# Antibody Fv designs against a WXG100 family protein

The target is a WXG100 family type VII secretion target from a Planctomycetaceae bacterium.

Target sequence: MARHSGGIQSGVGRLKEAWDDLATRWGQTRDYWQDANARRFEDEELQKIADELERVLPVISRMSQVIAQAERELGDNQR

Starting Fv, with heavy chain (HC) and light chain (LC) each numbered sequentially: VH: EVKLLESGPGLVQPSQTLSLTCTVSGFSLSKYAVSWVRQPPGKGLEWIAAITPKGDTYYNSALKSRLSINRDTSKSQVFLKMNSLQTEDTAIYFCTRGRSRGQLDYWGPGTMVTVSS VL: DIQMTQSPPSLSASLGDKVTITCQASQDIEGYLAWYQQKPGKAPRQLIRYADLFKLGTPSRFSGSGSGRDFSFSISNVASEDIASYYCLQLDDPYTFGAGTKLEIK

Structure prediction before any mutation:
Amino acid sequence: MARHSGGIQSGVGRLKEAWDDLATRWGQTRDYWQDANARRFEDEELQKIADELERVLPVISRMSQVIAQAERELGDNQR
Amino acid sequence: EVKLLESGPGLVQPSQTLSLTCTVSGFSLSKYAVSWVRQPPGKGLEWIAAITPKGDTYYNSALKSRLSINRDTSKSQVFLKMNSLQTEDTAIYFCTRGRSRGQLDYWGPGTMVTVSS
Amino acid sequence: DIQMTQSPPSLSASLGDKVTITCQASQDIEGYLAWYQQKPGKAPRQLIRYADLFKLGTPSRFSGSGSGRDFSFSISNVASEDIASYYCLQLDDPYTFGAGTKLEIK
């Protein structure tokens, strides 16, 4: 399923949707799982994933734009 | 579990100095930033100051000349001072925890400060 | 300093409606924008981080979008518990709240 910059953008979109779905379902789980283990899992695992997504997504977005620009500049004569 | 609690004088007079304390538990001030945010009655939120895990301080530029933020990491306390109070400084003052890139993820209940003669 | 222009200042909606709130930054802030909900008499709570990522626990009827200077926040299928004020917050340099949007249910 990998493609040029378009495939990267689609993959980023699916990753965001998967995170958002997980975040919503975690909220539903926390409605009835409220002990120290649930708090620890949230703080030590899930929050770190959110932090890493926030760090990585800007980089991927900038890379996708750079690749798309390069493809436009190179592809005019070779397609 | 993460908690933040503000404490302060409630009522103060104009020209006096406001001193607020935020007592935190469930996290270390060496790992998370803390910000102060205020809200005048019936109005919006205004960020006013922050202190980072490394101890760096940041201030709202319009208020900077009157503000000082400090902390005592060993007591899990963050302090805000605001000089030269005016009636326009009447607000609820919140402290809040900063996460990655300053995300304000946990909030105290706020403490009301009324500046009135 | 970065200015945040939030609109509208107030909204009135019926149950089940979709509503949209916007924020515009005075300069490019990439995705460093969050959305907060504040119910009457309560402290704010974060719903959206980094423009369109959910805070843990955010209901799926909320969404964020945008990058650069123009950002949107939407509530689909508005419910009575959504009565609140909503604020954007830019996190790029240092922090600026939008003026807020008050949502009422008619």
């Amino acid at each position: 399923m990998a493609r040029h910059s378009g495939g990267i953008q689609s993959g980023v979109g699916r990753l965001k949707e998967a995170w958002d779905d997980l975040a919503t379902r975690w909220g539903q789980t926390r409605d009835y799982w409220q002990d120290a283990n649930a708090r620890r899992f949230e703080d030590e695992e899930l929050q770190k994933i959110a932090d890493e997504l926030e760090r990585v997504l800007p980089v991927i977005s900038r890379m996708s734009q750079v690749i798309a620009q390069a493809e436009r500049e190179l592809g005019d004569n070779q397609r | 579990e993460v908690k933040l609690l503000e404490s302060g004088p409630g009522l103060v007079q104009p020209s006096q100095t406001l001193s607020l304390t935020c007592t935190v538990s469930g996290f270390s001030l060496s790992k998370y930033a803390v910000s102060w945010v205020r809200q005048p009655p019936g109005k919006g939120l205004e960020w006013i100051a922050a202190i980072t895990p490394k101890g760096d301080t940041y201030y709202n530029s319009a208020l900077k000349s009157r503000l000082s933020i400090n902390r005592d990491t060993s007591k899990s306390q963050v302090f805000l001072k605001m000089n030269s109070l005016q009636t326009e400084d009447t607000a609820i003052y919140f402290c809040t925890r900063g996460r990655s890139r300053g995300q304000l993820d946990y909030w105290g209940p706020g403490t009301m400060v009324t500046v009135s003669s | 300093d970065i200015q945040m222009t939030q609109s509208p200042p107030s909204l009135s909606a019926s149950l089940g409606d979709k509503v949209t709130i916007t924020c515009q930054a005075s300069q490019d802030i990439e995705g460093y924008l969050a959305w907060y909900q504040q119910k009457p008499g309560k402290a704010p709570r974060q719903l959206i981080r980094y423009a369109d990522l959910f805070k843990l626990g955010t209901p799926s009827r909320f969404s964020g979008s945008g990058s650069g200077r123009d950002f949107s926040f939407s509530i689909s299928n508005v419910a009575s518990e959504d009565i609140a004020s909503y604020y954007c917050l830019q996190l790029d340099d240092p922090y600026t709240f939008g003026a807020g949007t008050k949502l009422e249910i008619k």

All structures and binding outcomes here are computed predictions, not measurements.

## 1. LC L53M

Predicted binding is essentially unchanged by LC L53M. The CDR-L2 leucine rests against target K16, W19 and L53. Methionine keeps W19 and L53 and trades K16 for A50 and E54, so either hydrophobic side chain seems to suit this patch. Leucine stays.

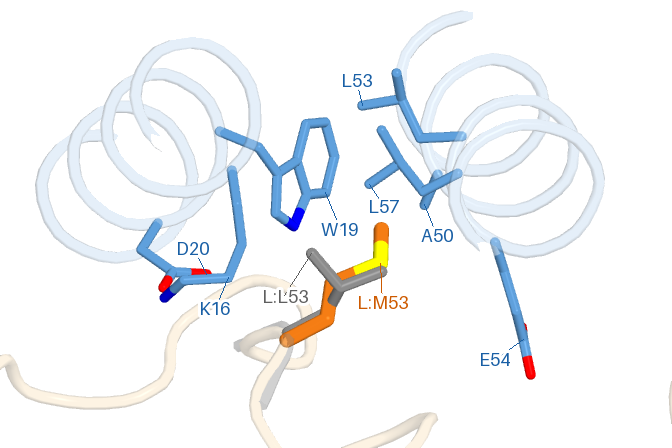
LC L53M near target K16, W19, A50, L53 and E54, with the old side chain gray, the new one orange and target residues blue. These views use one predicted model apiece and draw its polar contacts as dashes; a bond that most other predictions lack is treated as absent in the text.

## 2. HC D105T

HC D105T is expected to reduce affinity sharply, and the complex cannot be placed reliably. This CDR-H3 aspartate has no stable contact with the target, so contacts do not explain the loss. It may support the loop's shape, and it is retained.

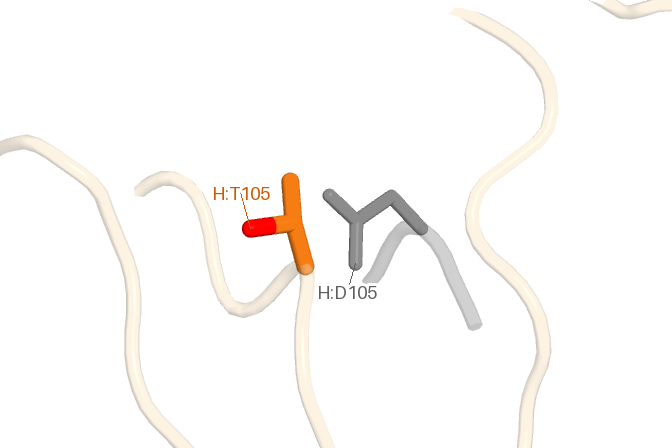
HC D105T, with no target residue close enough to draw.

## 3. HC Q103S + LC F54L + LC K55S

With HC Q103S + LC F54L + LC K55S, predicted affinity is higher. HC S103 keeps the glutamine's hydrogen bond to target E54 and adds one involving backbone. LC L54, like phenylalanine, lies against target D20 and makes backbone hydrogen bonds with W19 and D20. LC position 55 remains peripheral.

Elsewhere, HC E1 gains a salt bridge to target R39 and HC V2 engages D43, while LC Y50 and L56 lose a little packing. The substitutions cannot be credited separately, and all three enter the best design so far.

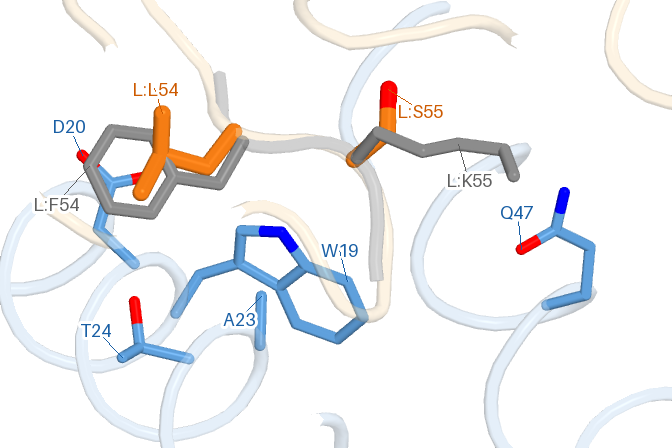
LC F54L and LC K55S beside target W19, D20 and A23.

## 4. HC S103G + LC Y50Q + LC D52A + LC L54I

Predicted binding is greatly reduced by HC S103G + LC Y50Q + LC D52A + LC L54I, and no dependable complex emerges. The candidate removes the serine hydroxyl at target E54, the aromatic ring against L57 and P58, and the carboxylate paired with K16. Any of these could matter, as could the new branching at LC 54. None is kept.

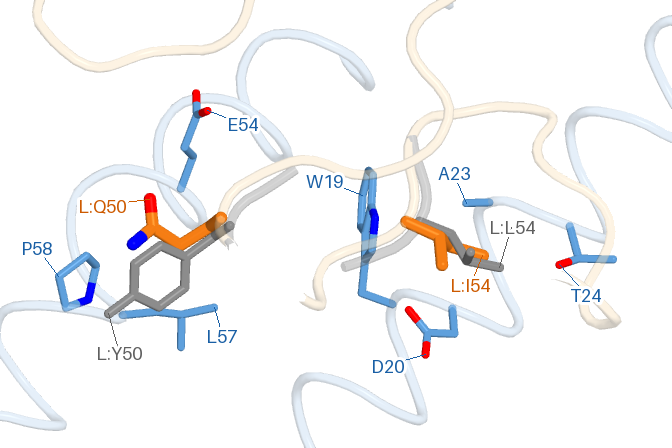
LC L54I and LC Y50Q with target W19, D20, L57 and P58.

## 5. HC R99M + LC E30Y + LC Y50F

The modelled interaction gets weaker with HC R99M + LC E30Y + LC Y50F. HC M99 still touches target D51 but loses the arginine's salt bridge to E52. LC Y30 only grazes target R62, with which the glutamate formed a salt bridge. LC F50 preserves the packing against target L57 and P58, so the lost charge pairs are the likelier cause. The candidate is dropped.

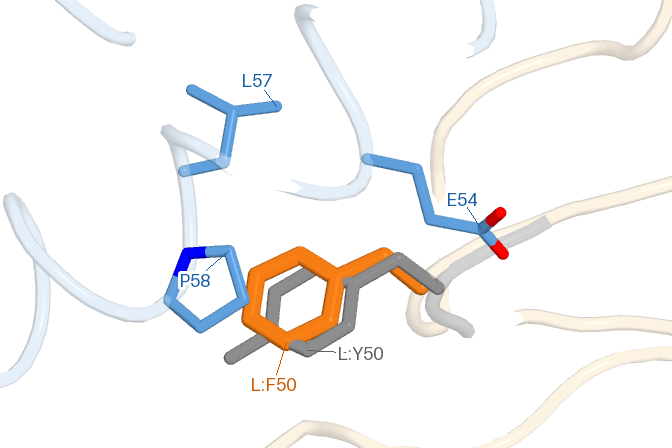
LC Y50F next to target E54, L57 and P58.

## 6. HC R99V + HC G102R + LC L54V

HC R99V + HC G102R + LC L54V scores far below the best design so far, with an uncertain binding geometry. Valine cannot reproduce the salt bridge from HC R99 to target E52, and it shortens the LC side chain against D20. Arginine might crowd CDR-H3 where glycine just brushes target E54. The cause is unresolved, and all three are discarded.

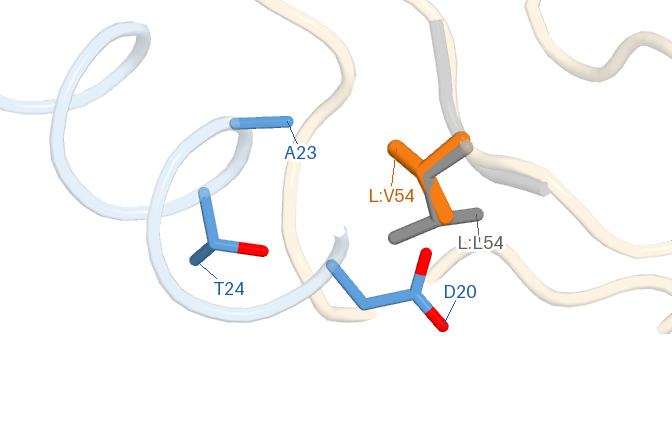
LC L54V beside target D20, A23 and T24.

## 7. LC D52S

LC D52S leaves predicted affinity about the same. A hydrogen bond to target K16 replaces the salt bridge, suggesting that a neutral polar partner is enough here. HC R97 gains a salt bridge to target D43, while HC V2 and Y32 lose contacts. Aspartate stays.

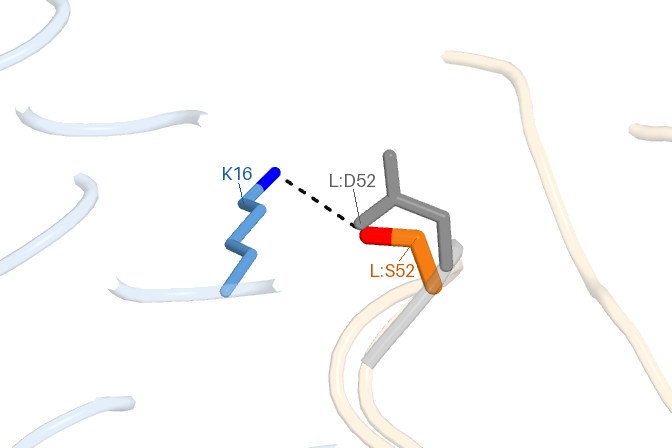
LC D52S and target K16.

## 8. LC L53I + LC L56F + LC L91I

Predicted affinity is much lower for LC L53I + LC L56F + LC L91I, and its placement is unreliable. LC L56 sits among target W19, A23, W26, L46 and Q47, where a rigid ring may not fit. Isoleucine could also disturb LC 53's packing against target K16, W19 and L57, whereas LC L91 hardly reaches the target. All three leucines remain.

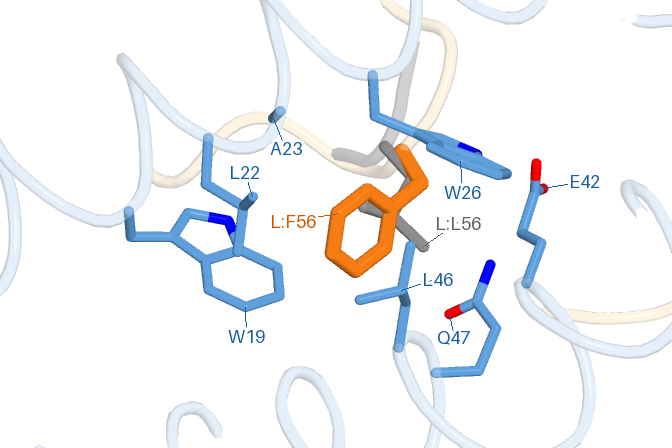
LC L56F among target W19, A23, W26, L46 and Q47.

## 9. HC Y106L + LC L54I + LC L56I

HC Y106L + LC L54I + LC L56I is expected to reduce affinity. Both isoleucines keep the leucines' contacts and extend them a little. HC L106, however, loses the tyrosine's hydrogen bond to target D43 and its packing against Q47, and HC V2 and Y32 also lose contacts. Despite some new contacts elsewhere, the missing tyrosine is a plausible cause. Nothing carries forward.

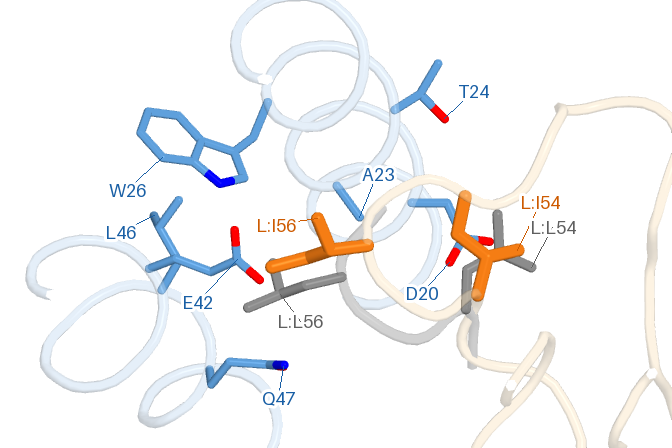
LC L56I and LC L54I with target D20, A23, W26 and L46.

## 10. HC R97Y + HC Y106L + LC R49H

With HC R97Y + HC Y106L + LC R49H, the modelled interaction gets far weaker. The framework residue LC R49 forms salt bridges with target D51 and E54 and hydrogen-bonds to the backbone of A50. Histidine, shorter and mostly neutral, only rests against E54. Neither new HC residue holds a stable target contact. Removing two arginines near this acidic surface probably compounds the loss of HC Y106, and the candidate is set aside.

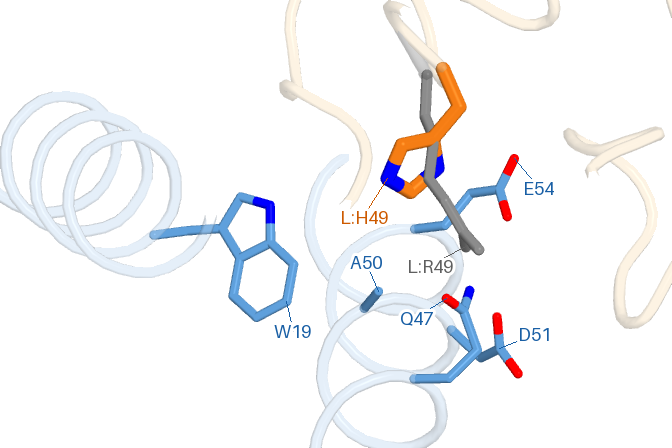
LC R49H facing target A50, D51 and E54.

## 11. LC Y32A

LC Y32A scores about level with the best design so far. Alanine gives up the tyrosine's contact with target P58, while HC Y106 gains a hydrogen bond to Q47. The ring appears dispensable in this setting, but the substitution is not adopted.

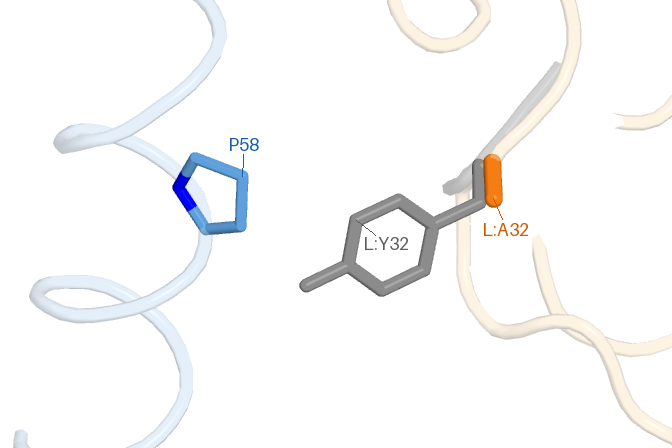
LC Y32A and target P58.

## 12. HC R99I

HC R99I is expected to enhance affinity. Isoleucine gives up the salt bridge to target E52 but packs against E54 and R55 as well as D51. HC Y32 also settles against target D51, and LC L53 against target L53.

Even charged residues have nonpolar carbon stems, and covering them seems to outweigh the lost charge pair. Methionine reached only D51 in candidate 5, so shape may matter too, although methionine and valine both came with other substitutions. HC I99 joins the best design so far.

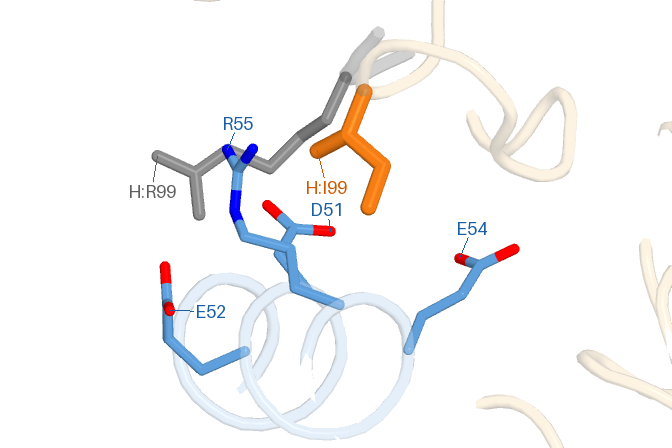
HC R99I among target D51, E52, E54 and R55.

## 13. LC L53M

On the updated design, LC L53M again makes little difference to predicted binding. Methionine keeps target W19 and L53, gains A50, and loses K16 and L57. The exchange appears even, so leucine is kept.

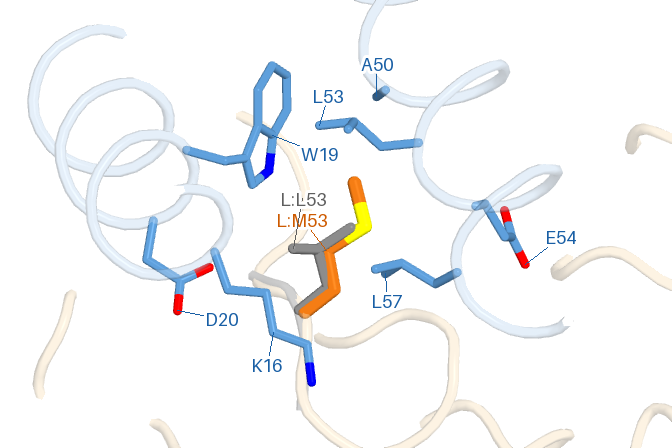
LC L53M with target K16, W19, A50, L53 and L57.

## 14. HC Y32S + HC I99T + HC S103T

For HC Y32S + HC I99T + HC S103T, predicted affinity is lower. HC S32 loses the tyrosine's hydrogen bond and packing with target D51. Of the isoleucine's partners, HC T99 retains only D51, and HC T103 no longer hydrogen-bonds to target E54. Each substitution thins contact with the same acidic stretch, so all may contribute. None is retained.

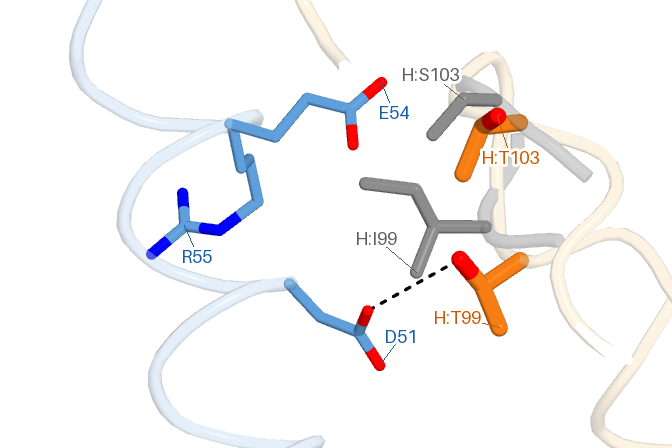
HC I99T and HC S103T beside target D51, E54 and R55.

## 15. LC E30A + LC Y32E + LC L53K

LC E30A + LC Y32E + LC L53K greatly reduces predicted binding and leaves the complex poorly defined. The substitutions remove LC E30's salt bridge and LC Y32's hydrogen bond to target R62. They also put a positive charge into the hydrophobic patch at target W19, L53 and L57, close to K16. That mismatch is a plausible cause, though it is not tested alone. The candidate is dropped.

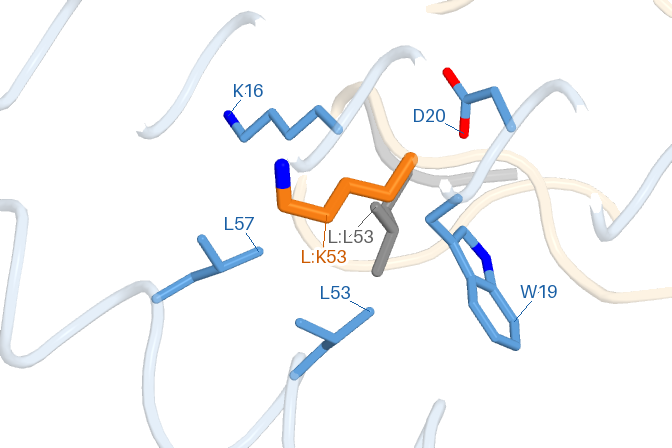
LC L53K laid onto the earlier design's pose, near target K16, W19, L53 and L57.

## 16. HC T52D + HC D56N + LC G31Q + LC L91Y

Predicted binding is improved by HC T52D + HC D56N + LC G31Q + LC L91Y. In CDR-L3, leucine only skims target E54, whereas the longer tyrosine packs against it and forms a hydrogen bond. LC Q31 grazes target K16, and the two CDR-H2 positions have no stable target contact before or after. LC R49 and L53 each lose some packing. The tyrosine offers the clearest explanation but is not isolated, and all four substitutions carry forward.

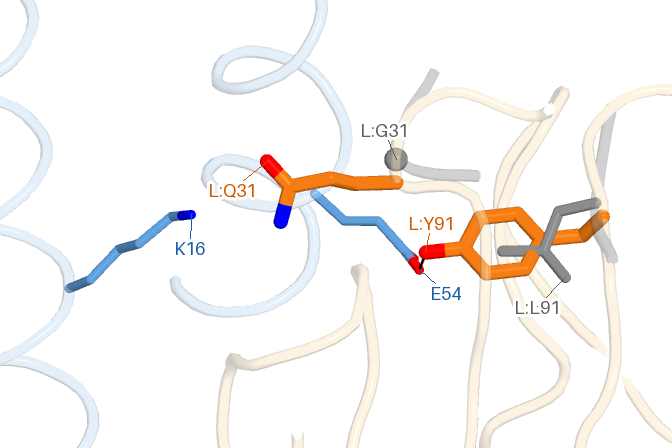
LC L91Y and LC G31Q with target E54 and K16.

## 17. HC Y32R + HC Y106Q + LC L54H

HC Y32R + HC Y106Q + LC L54H scores far below the best design so far. HC R32 makes a salt bridge with target D51 in place of the tyrosine's hydrogen bond and packing, but HC R97 loses its own bridge to D51. HC Q106 gives up target D43 and Q47, and HC V2 loses contacts too. LC H54 preserves the leucine's interactions, which points toward the HC substitutions. None is adopted.

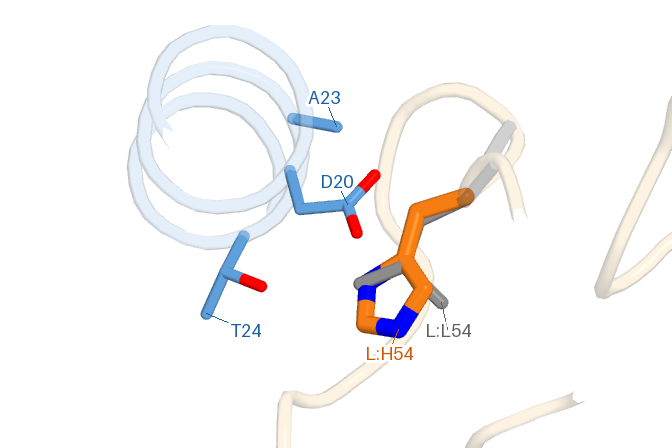
LC L54H beside target D20, A23 and T24.

## 18. HC Y32W + HC S103G + LC R49G + LC L54V

The modelled interaction gets much weaker with HC Y32W + HC S103G + LC R49G + LC L54V. LC G49 loses the salt bridge to target E54, and HC G103 keeps only the backbone hydrogen bond there. HC W32 touches target D51 without hydrogen bonding, and LC V54 loses its backbone bond to D20. A new hydrogen bond from LC Q46 to target E54 apparently cannot compensate. The candidate is discarded.

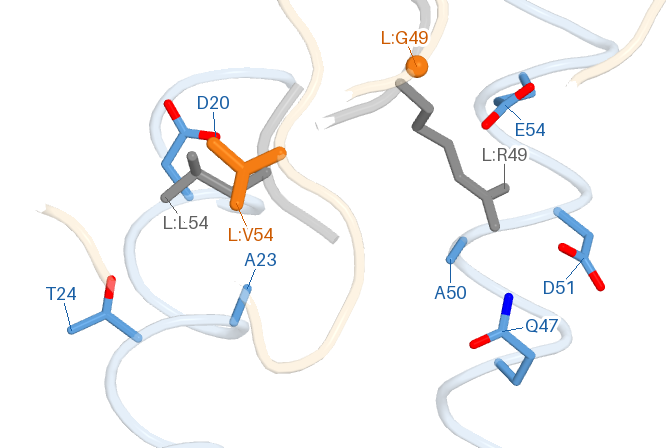
LC L54V and LC R49G with target D20, A23, D51 and E54.

## The resulting design

Candidate 16 is the best overall, with a confidently modelled interface and much higher predicted affinity than the starting Fv. It carries HC T52D + D56N + R99I + Q103S and LC G31Q + F54L + K55S + L91Y.

Final sequence: VH: EVKLLESGPGLVQPSQTLSLTCTVSGFSLSKYAVSWVRQPPGKGLEWIAAIDPKGNTYYNSALKSRLSINRDTSKSQVFLKMNSLQTEDTAIYFCTRGISRGSLDYWGPGTMVTVSS VL: DIQMTQSPPSLSASLGDKVTITCQASQDIEQYLAWYQQKPGKAPRQLIRYADLLSLGTPSRFSGSGSGRDFSFSISNVASEDIASYYCLQYDDPYTFGAGTKLEIK

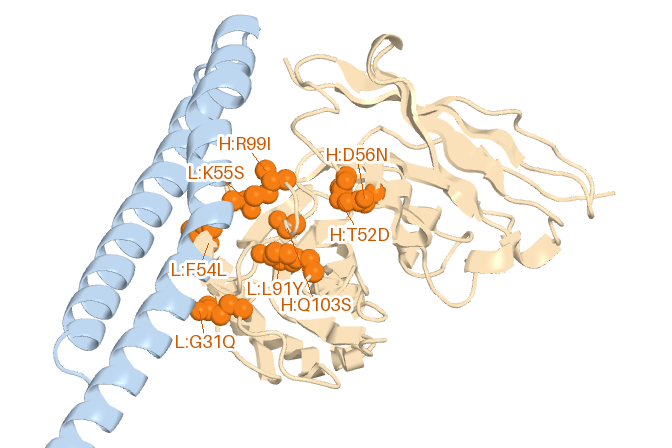
The whole final complex, with the target pale blue, the binder pale orange and side chains that differ from the start as orange spheres.

## What this target wants from a binder

The predictions favor both polar contacts and close packing along the target's acidic helical surface. Target E54 is served by arginine at LC 49, serine at HC 103 and tyrosine at LC 91. Target D51 pairs with HC R97 and Y32, while HC Y106 covers D43 and Q47. At HC 99, isoleucine is favored over arginine, so an acidic neighborhood does not always call for a positive charge.

Around target W19, the models favor aliphatic side chains: leucine or methionine at LC 53, and leucine at LC 56. LC 54 binds largely through its backbone, with LC G57 and T58 adding backbone-mediated hydrogen bonds nearby. An aromatic ring at LC 50 covers target L57 and P58, and LC E30 pairs with R62. LC 52 accepts aspartate or serine opposite target K16, and LC 32 tolerates alanine.

The clearest substitution to avoid is HC D105T. Replacing LC R49, HC Y32 or HC Y106, or introducing lysine at LC 53 or phenylalanine at LC 56, also accompanies weaker predicted binding, though only in combination with other substitutions.